Scientist: The target is a protein from Boletales fungi that contains a methylated-DNA-[protein]-cysteine S-methyltransferase DNA binding domain.

Its sequence is: MSVRMDAQQLNIAVYNIMQTIPPQKVVSCGHVAKLLGIPKQARRVRQAVNFISHTTEPVPWHRVVSTSGVISTESSCPQQMALEKDGVEVYIGRVGESRVDLQKWGWFPEVGSVKLTKNIPVSNNEWGS

The starting design, a 63-residue minibinder, is: SYFEEFLESLSEYLNDMYDMLDEMILALDEAKSPKQVKALKNFYFAFKGRYDEIMEIYKILKQ

The predicted pose of the binder on its target:
């Protein structure tokens, strides 16, 4: 806690939290930041999620959404497809955005209730970039 | 290099814009009147349009 996480440490930490998100549940980057003890660094968590989503690791990055529940706006919408395959409903909000209802699908465990495992991804030496 | 530093600054600016867009959506959830809803939607679309334009520029410069 006395040392701020570098990019590699953060990416691995986010990778491990992703593996704890239950099926048919979503979490915000803000809450992930809280679980990691860095509540004011949700932006860094979002960057980590984006990094992980472009790796070959089979982790449920699709279950991490914005604080409002908004999902990726990329043209292919792979996050939406993964969420719907998981059984999570995606709806169109008041300004045309693709969104998940966090009151229905949100998973917000208390800080300290989730074990932060130290699983190391197969390609972890590349995760500091 | 100055180019790389500019790209990092632009990326941070885009992240700030993304956060504001998300906040506008949350504010829209709590809007009480049709006038507030209309104002927030107008603001959102103008801001989102600008965000999309800058994001496209960033993608070109990053390549």
């Amino acid at each position: 806690m006395s040392v701020r996480m570098d990019a590699q440490q953060l990416n691995i930490a986010v990778y491990n939290i992703m593996q704890t998100i239950p099926p048919q549940k979503v979490v915000s980057c803000g809450h992930v930041a809280k679980l990691l003890g860095i509540p004011k660094q949700a932006r860094r968590v979002r960057q980590a999620v984006n990094f992980i989503s472009h790796t070959t690791e089979p982790v449920p990055w699709h279950r991490v959404v914005s604080t409002s529940g908004v999902i990726s706006t990329e043209s292919s919408c792979p996050q939406q497809m993964a969420l719907e395959k998981d059984g999570v409903e995606v709806y169109i909000g008041r300004v045309g955005e693709s969104r998940v209802d966090l009151q229905k699908w949100g998973w917000f465990p208390e800080v300290g209730s989730v074990k932060l495992t130290k699983n190391i991804p197969v390609s972890n030496n590349e995760w500091g970039s | 290099s100055y180019f790389e530093e500019f790209l990092e600054s632009l990326s941070e600016y885009l992240n700030d814009m993304y956060d504001m867009l998300d906040e506008m959506i949350l504010a829209l959830d709590e809007a009480k009147s049709p006038k507030q809803v209309k104002a927030l939607k107008n603001f959102y679309f103008a801001f989102k349009g600008r965000y999309d334009e800058i994001m496209e520029i960033y993608k070109i410069l990053k390549q």

What is the site like?

Colleague: It is rich in arginine. A target helix presents Arg43 and Arg46, a loop carries Ser66, Thr67 and Ser68, and another stretch supplies Arg94, Val95, Glu97 and Arg99. The binder's first helix makes most of the contacts, with help from its second. All structures and binding effects here are inferred by computation, not observed in experiments.

Scientist: The starting sequence is our first working design. How does it respond to Asp16Glu with Ile25Ser, both in the first helix?

Colleague: That pair ranks far lower and is dropped. Binder Ile25 rests against target Ser68, Val70, Glu97 and Arg99, whereas the small, polar serine only hydrogen-bonds to Glu97. Binder positions 16 and 12 also lose their salt bridges to target Arg43. Either edit could be responsible.

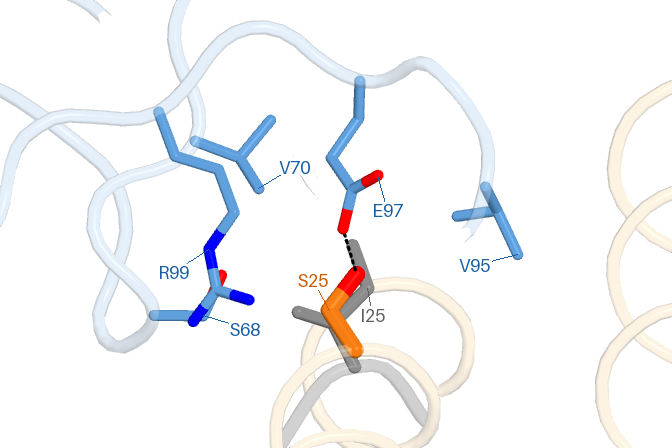
Ile25Ser, with the old side chain gray, the new one orange, and target Ser68, Val70, Val95, Glu97 and Arg99 blue. Throughout, dashed lines are the polar contacts of just the one model drawn; the description keeps to bonds found in a majority of the models.

Scientist: What about Asn15Gln with Asp22Ser, in the same helix?

Colleague: This step ranks lower. Binder Asp22 hydrogen-bonds to target Ser66 and Ser68 and to the backbone of Thr67 and Ser68, and serine keeps none of that. Binder Gln15 meanwhile trades target Arg43 and Arg46 for Gln47. Losing the loop network is a plausible cost, though the edits aren't separated.

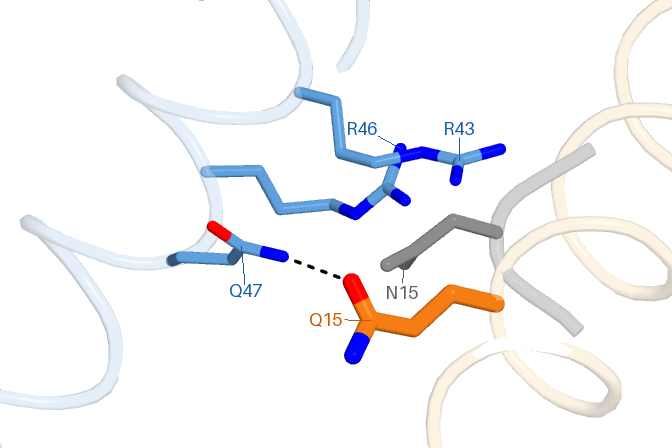
Asn15Gln beside target Arg43, Arg46 and Gln47.

Scientist: And Asn15Asp on its own?

Colleague: It ranks about the same, so asparagine stays. The aspartate gains a salt bridge to target Arg46 and a hydrogen bond to Gln47, but binder Glu12 loses its bridge to target Arg43. The changes may cancel.

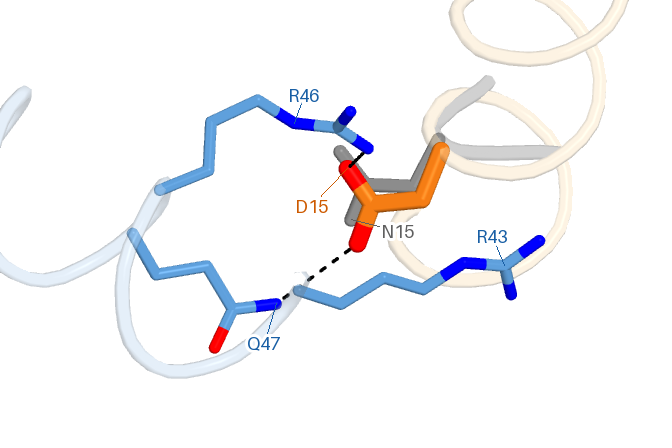
Asn15Asp with target Arg43, Arg46 and Gln47.

Scientist: What does Ser11Asp do, one helical turn earlier?

Colleague: It ranks higher and becomes the working design. The serine has no lasting partner, while aspartate forms salt bridges with both target Arg4 and Arg43. The binder shifts, bringing its Leu14 against target Arg43 and its Tyr18 against target Ala42. Binder Asn15 moves its hydrogen bond from target Arg46 to Arg43, and binder Glu12 loses its bridge. Pairing one carboxylate with two arginines probably helps, as may the new packing.

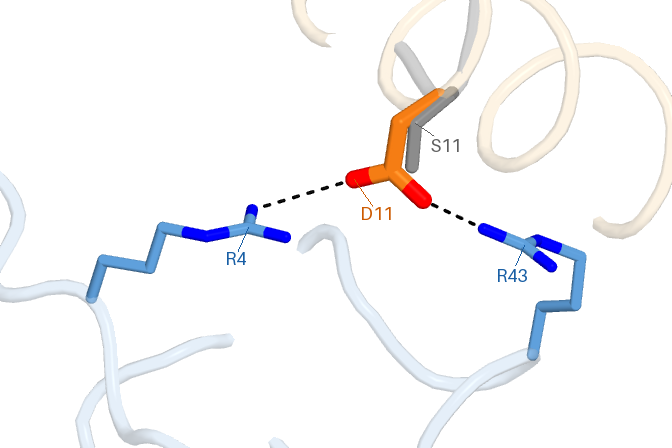
Ser11Asp with target Arg4 and Arg43, the old binder overlaid on the new pose.

Scientist: How does Ala31Glu fare, in the loop between the binder's helices?

Colleague: Far lower, so alanine remains. It only grazes target Arg94, and glutamate might seem a natural partner for that arginine. But the variant cannot be placed reliably on the target, so there are no contacts to explain the drop.

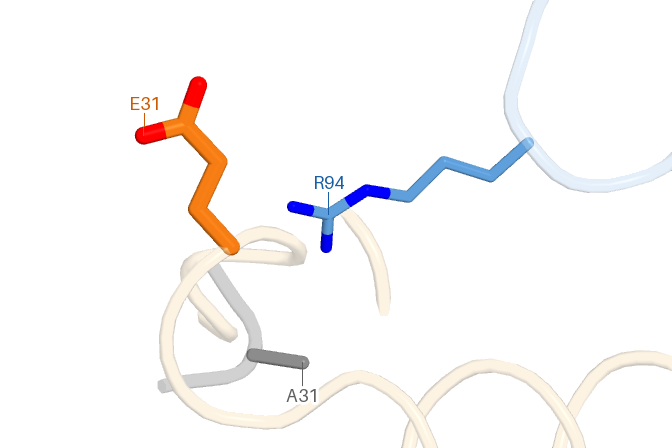
Ala31Glu near target Arg94, the variant overlaid on the earlier design's pose.

Scientist: Back in the first helix, what happens with Tyr18Val?

Colleague: The design ranks lower. Binder Tyr18 spreads across target Ala42, Arg43 and Arg46, but valine reaches only Arg46. The pose shifts, and target Arg43 loses its bridge to binder Asp11 and its packing with binder Leu14, though it gains a bridge to binder Asp16. A short, branched side chain seems unable to replace the broad ring.

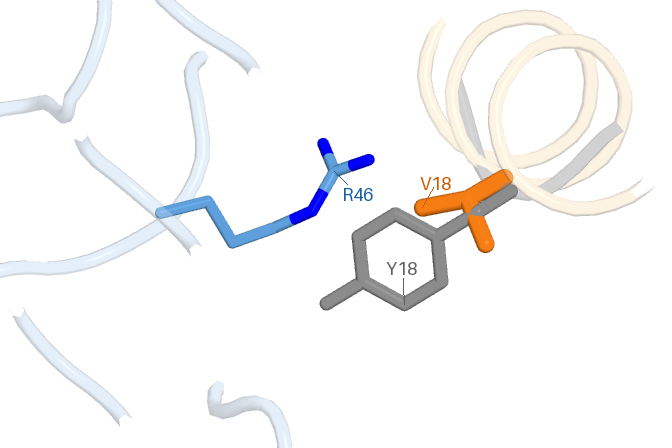
Tyr18Val with target Arg46, the old binder overlaid on the new pose.

Scientist: And Tyr18Asp at the same position?

Colleague: That ranks far lower, and tyrosine stays. Aspartate makes a salt bridge to target Arg46 but gives up the ring's packing, and binder Tyr51 and Met55 come away from target Arg43. Arginine offers a flat face and a hydrocarbon stem as well as a charge, and here covering those surfaces appears to matter more.

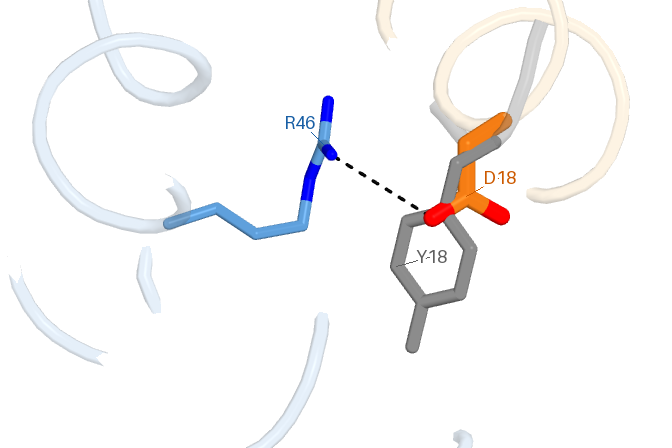
Tyr18Asp with target Arg46, the old binder superimposed on the new pose.

Scientist: What comes of Tyr18Phe together with Lys41Phe, in the second helix?

Colleague: The pair ranks higher, and both edits carry forward. Binder Phe18 covers the same three target residues as tyrosine. Binder Lys41 lies against target Arg94 and Val95 and hydrogen-bonds to the Arg94 backbone, while Phe41 keeps only the Val95 contact. Removing a positive charge beside an arginine may help, but this step alone cannot divide the credit.

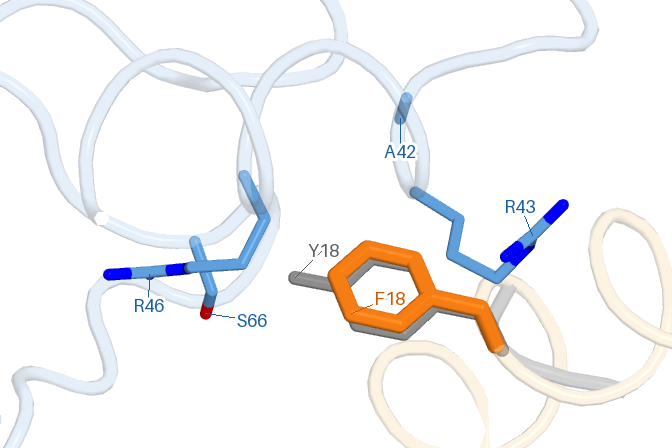
Tyr18Phe among target Ala42, Arg43, Arg46 and Ser66.

Scientist: How does Asn15Asp do in this working design?

Colleague: Again the ranking is roughly level, and the edit is left out. A hydrogen bond to target Arg43 gives way to salt bridges with Arg4 and Arg43, while contact with Gln41 persists. Binder Asp11 already pairs with both arginines, so another acid may add little.

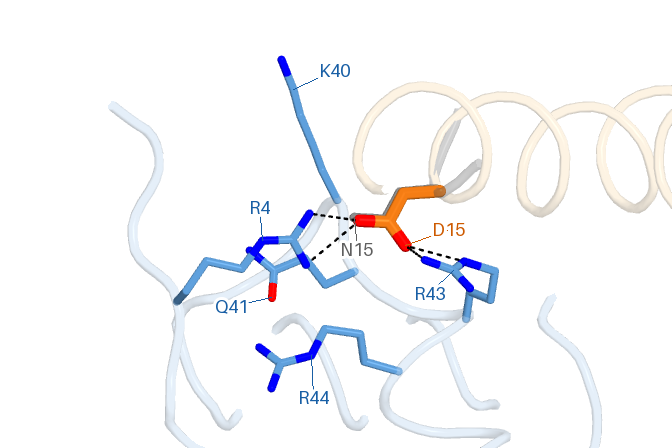
Asn15Asp with target Arg4, Lys40, Gln41, Arg43 and Arg44.

Scientist: What about Lys48Arg in the second helix?

Colleague: There is no real change in rank, so lysine stays. Neither side chain holds a contact with the target, which fits that result. Binder Ile25 slips off target Glu97 at no evident cost.

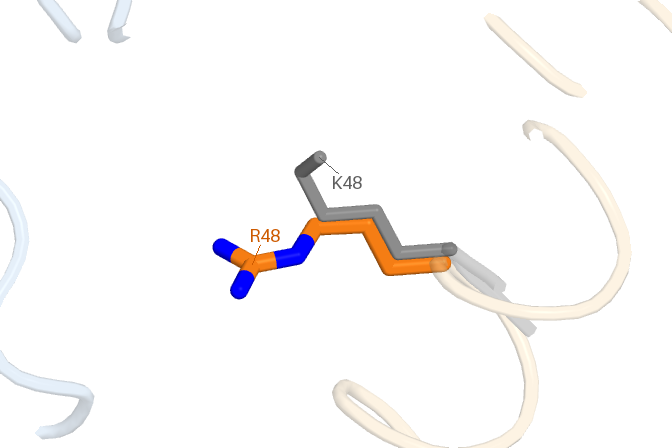
Lys48Arg, with no target residue near enough to draw.

Scientist: Further along that helix, how does Met55Glu fare?

Colleague: It ranks higher and joins the working design. Methionine leans on target Arg43, whereas glutamate, with similar reach, forms a salt bridge to it. That arginine now has an acidic partner on each binder helix, Asp11 and Glu55, which probably outweighs binder Asn15 losing touch with target Gln41.

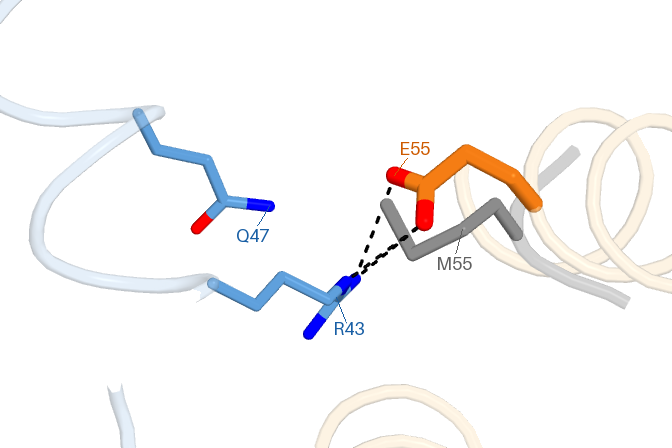
Met55Glu beside target Arg43 and Gln47.

Scientist: What is the effect of Phe18Lys?

Colleague: The variant ranks far lower and is set aside. It has no dependable pose, so its contacts are unknown. Plausibly, a flexible, positive side chain both forfeits the ring's packing on target Ala42, Arg43 and Arg46 and repels the two arginines.

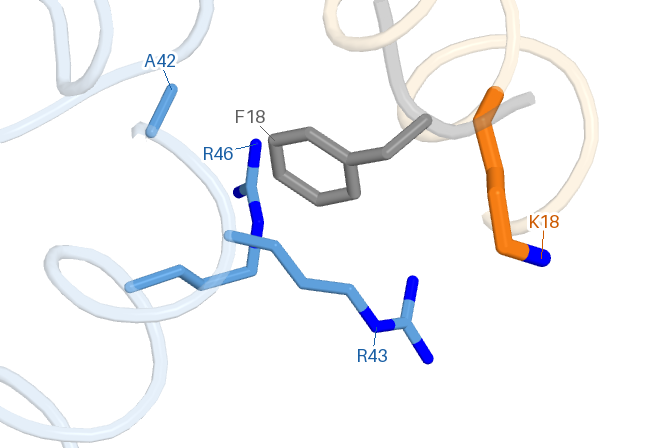
Phe18Lys with target Ala42, Arg43 and Arg46.

Scientist: And Ala31Val, in the binder's loop?

Colleague: It ranks about even and isn't adopted. In the working design, binder Ala31 now hydrogen-bonds to target Arg94 through its backbone, and valine does likewise. A backbone contact can survive a modest side-chain change, although the glutamate result warns against assuming that any residue will do.

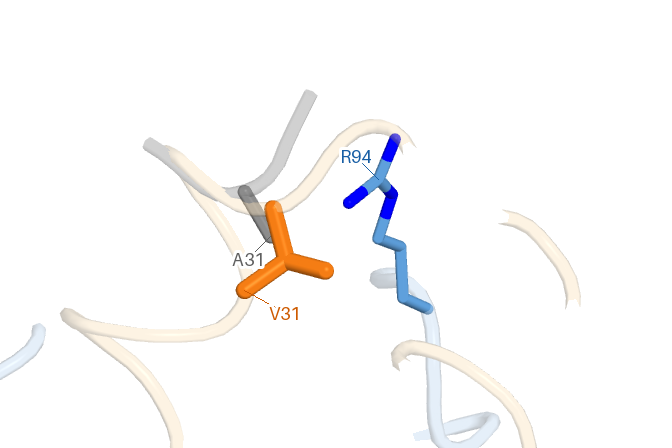
Ala31Val next to target Arg94.

Scientist: What if Phe18Tyr puts the hydroxyl back?

Colleague: The rank is essentially unchanged, and phenylalanine stays. Both rings cover target Ala42, Arg43 and Arg46, so the hydroxyl appears unimportant. That suggests Lys41Phe supplies the gain in the earlier pair, though the binder has since acquired Glu55.

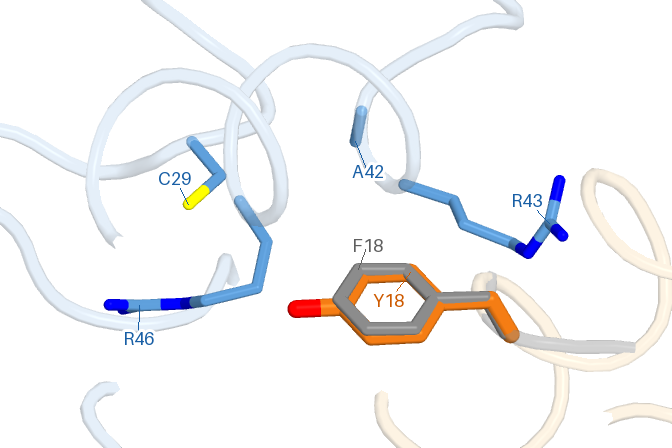
Phe18Tyr among target Cys29, Ala42, Arg43 and Arg46.

Scientist: How about Asp29Ala with Glu55Gln, one in each helix?

Colleague: Together they rank lower, so both acids remain. Binder Asp29 bridges to target Arg99, while alanine offers just a backbone hydrogen bond to target Arg94. Binder Gln55 reduces the salt bridge with target Arg43 to a hydrogen bond. Losing two charge pairs is the likely cost, but their shares are unknown, and packing around target Arg94, Val95 and Arg99 changes too.

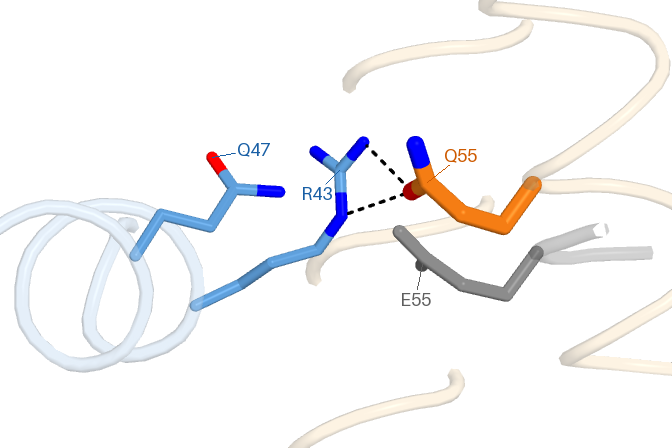
Glu55Gln beside target Arg43 and Gln47.

Scientist: What do Glu8Asp, early in the first helix, and Phe41Gly do together?

Colleague: They leave the rank about where it is, and neither is kept. Binder position 8 goes from no stable contact to brushing target Arg4. Glycine hardly reaches target Val95, and binder Tyr44 leaves that valine as binder Leu28 moves onto it. Unless the edits offset each other, the ring at 41 is dispensable, and the earlier gain may come from removing lysine.

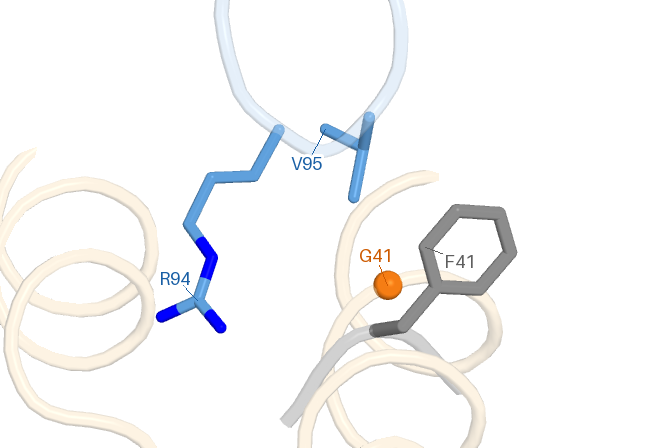
Phe41Gly near target Arg94 and Val95.

Scientist: And Ile25Glu with Tyr58Trp, late in the second helix?

Colleague: This step ranks lower and is dropped. Binder Glu25 still touches target Ser68 and Val70 and adds hydrogen bonds, but no longer packs against Glu97 or Arg99. Nearby, binder Asp22 loses hydrogen bonds to target Ser66 and the loop backbone. Either ring at binder position 58 only skims the target, so I suspect the glutamate, though it isn't isolated.

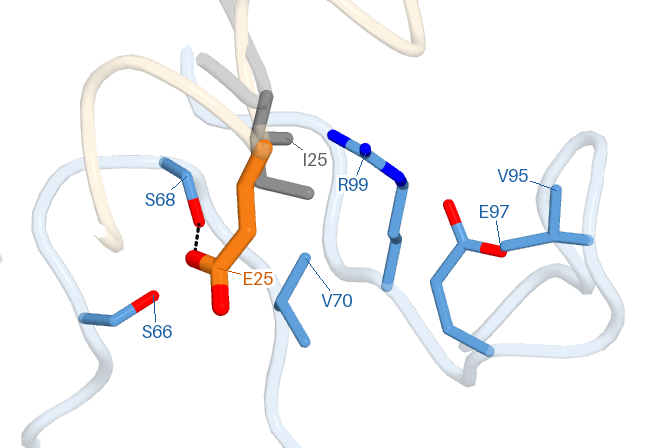
Ile25Glu with target Ser66, Ser68, Val70, Val95, Glu97 and Arg99.

Scientist: Which design is best overall?

Colleague: The one carrying Ser11Asp, Tyr18Phe, Lys41Phe and Met55Glu. It ranks far higher than the start, and its interface is predicted with confidence.

Its sequence is: SYFEEFLESLDEYLNDMFDMLDEMILALDEAKSPKQVKALFNFYFAFKGRYDEIEEIYKILKQ

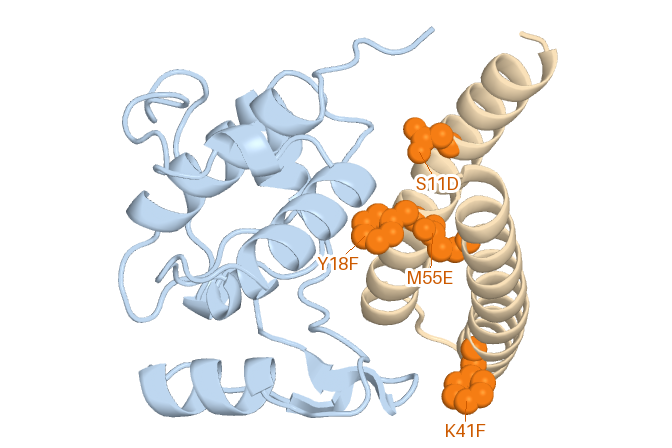
The final complex, with the target pale blue, the binder pale orange, and side chains that differ from the start as orange spheres.

Scientist: So what does this target want from a binder?

Colleague: The predictions favor meeting its arginines with both charge and packing. Acids suit binder position 11, which reaches target Arg4 and Arg43, and position 55, which reaches Arg43. Binder position 18 wants an aromatic ring, phenylalanine or tyrosine, across target Ala42, Arg43 and Arg46.

They also favor keeping binder Asp22 at the target's Ser66 to Ser68 loop, hydrophobic Ile25 against the patch around target Val70, and binder Asp29 opposite target Arg99, although that evidence comes from paired edits. Binder position 41 seems to prefer an uncharged residue to lysine, without clearly needing bulk.

The things to avoid are a small or charged side chain at binder position 18, glutamate at 31, and probably polar residues at 25. An extra salt bridge does not always improve predicted binding: an acid at 15 brings no gain, and one replacing the ring at 18 costs a great deal.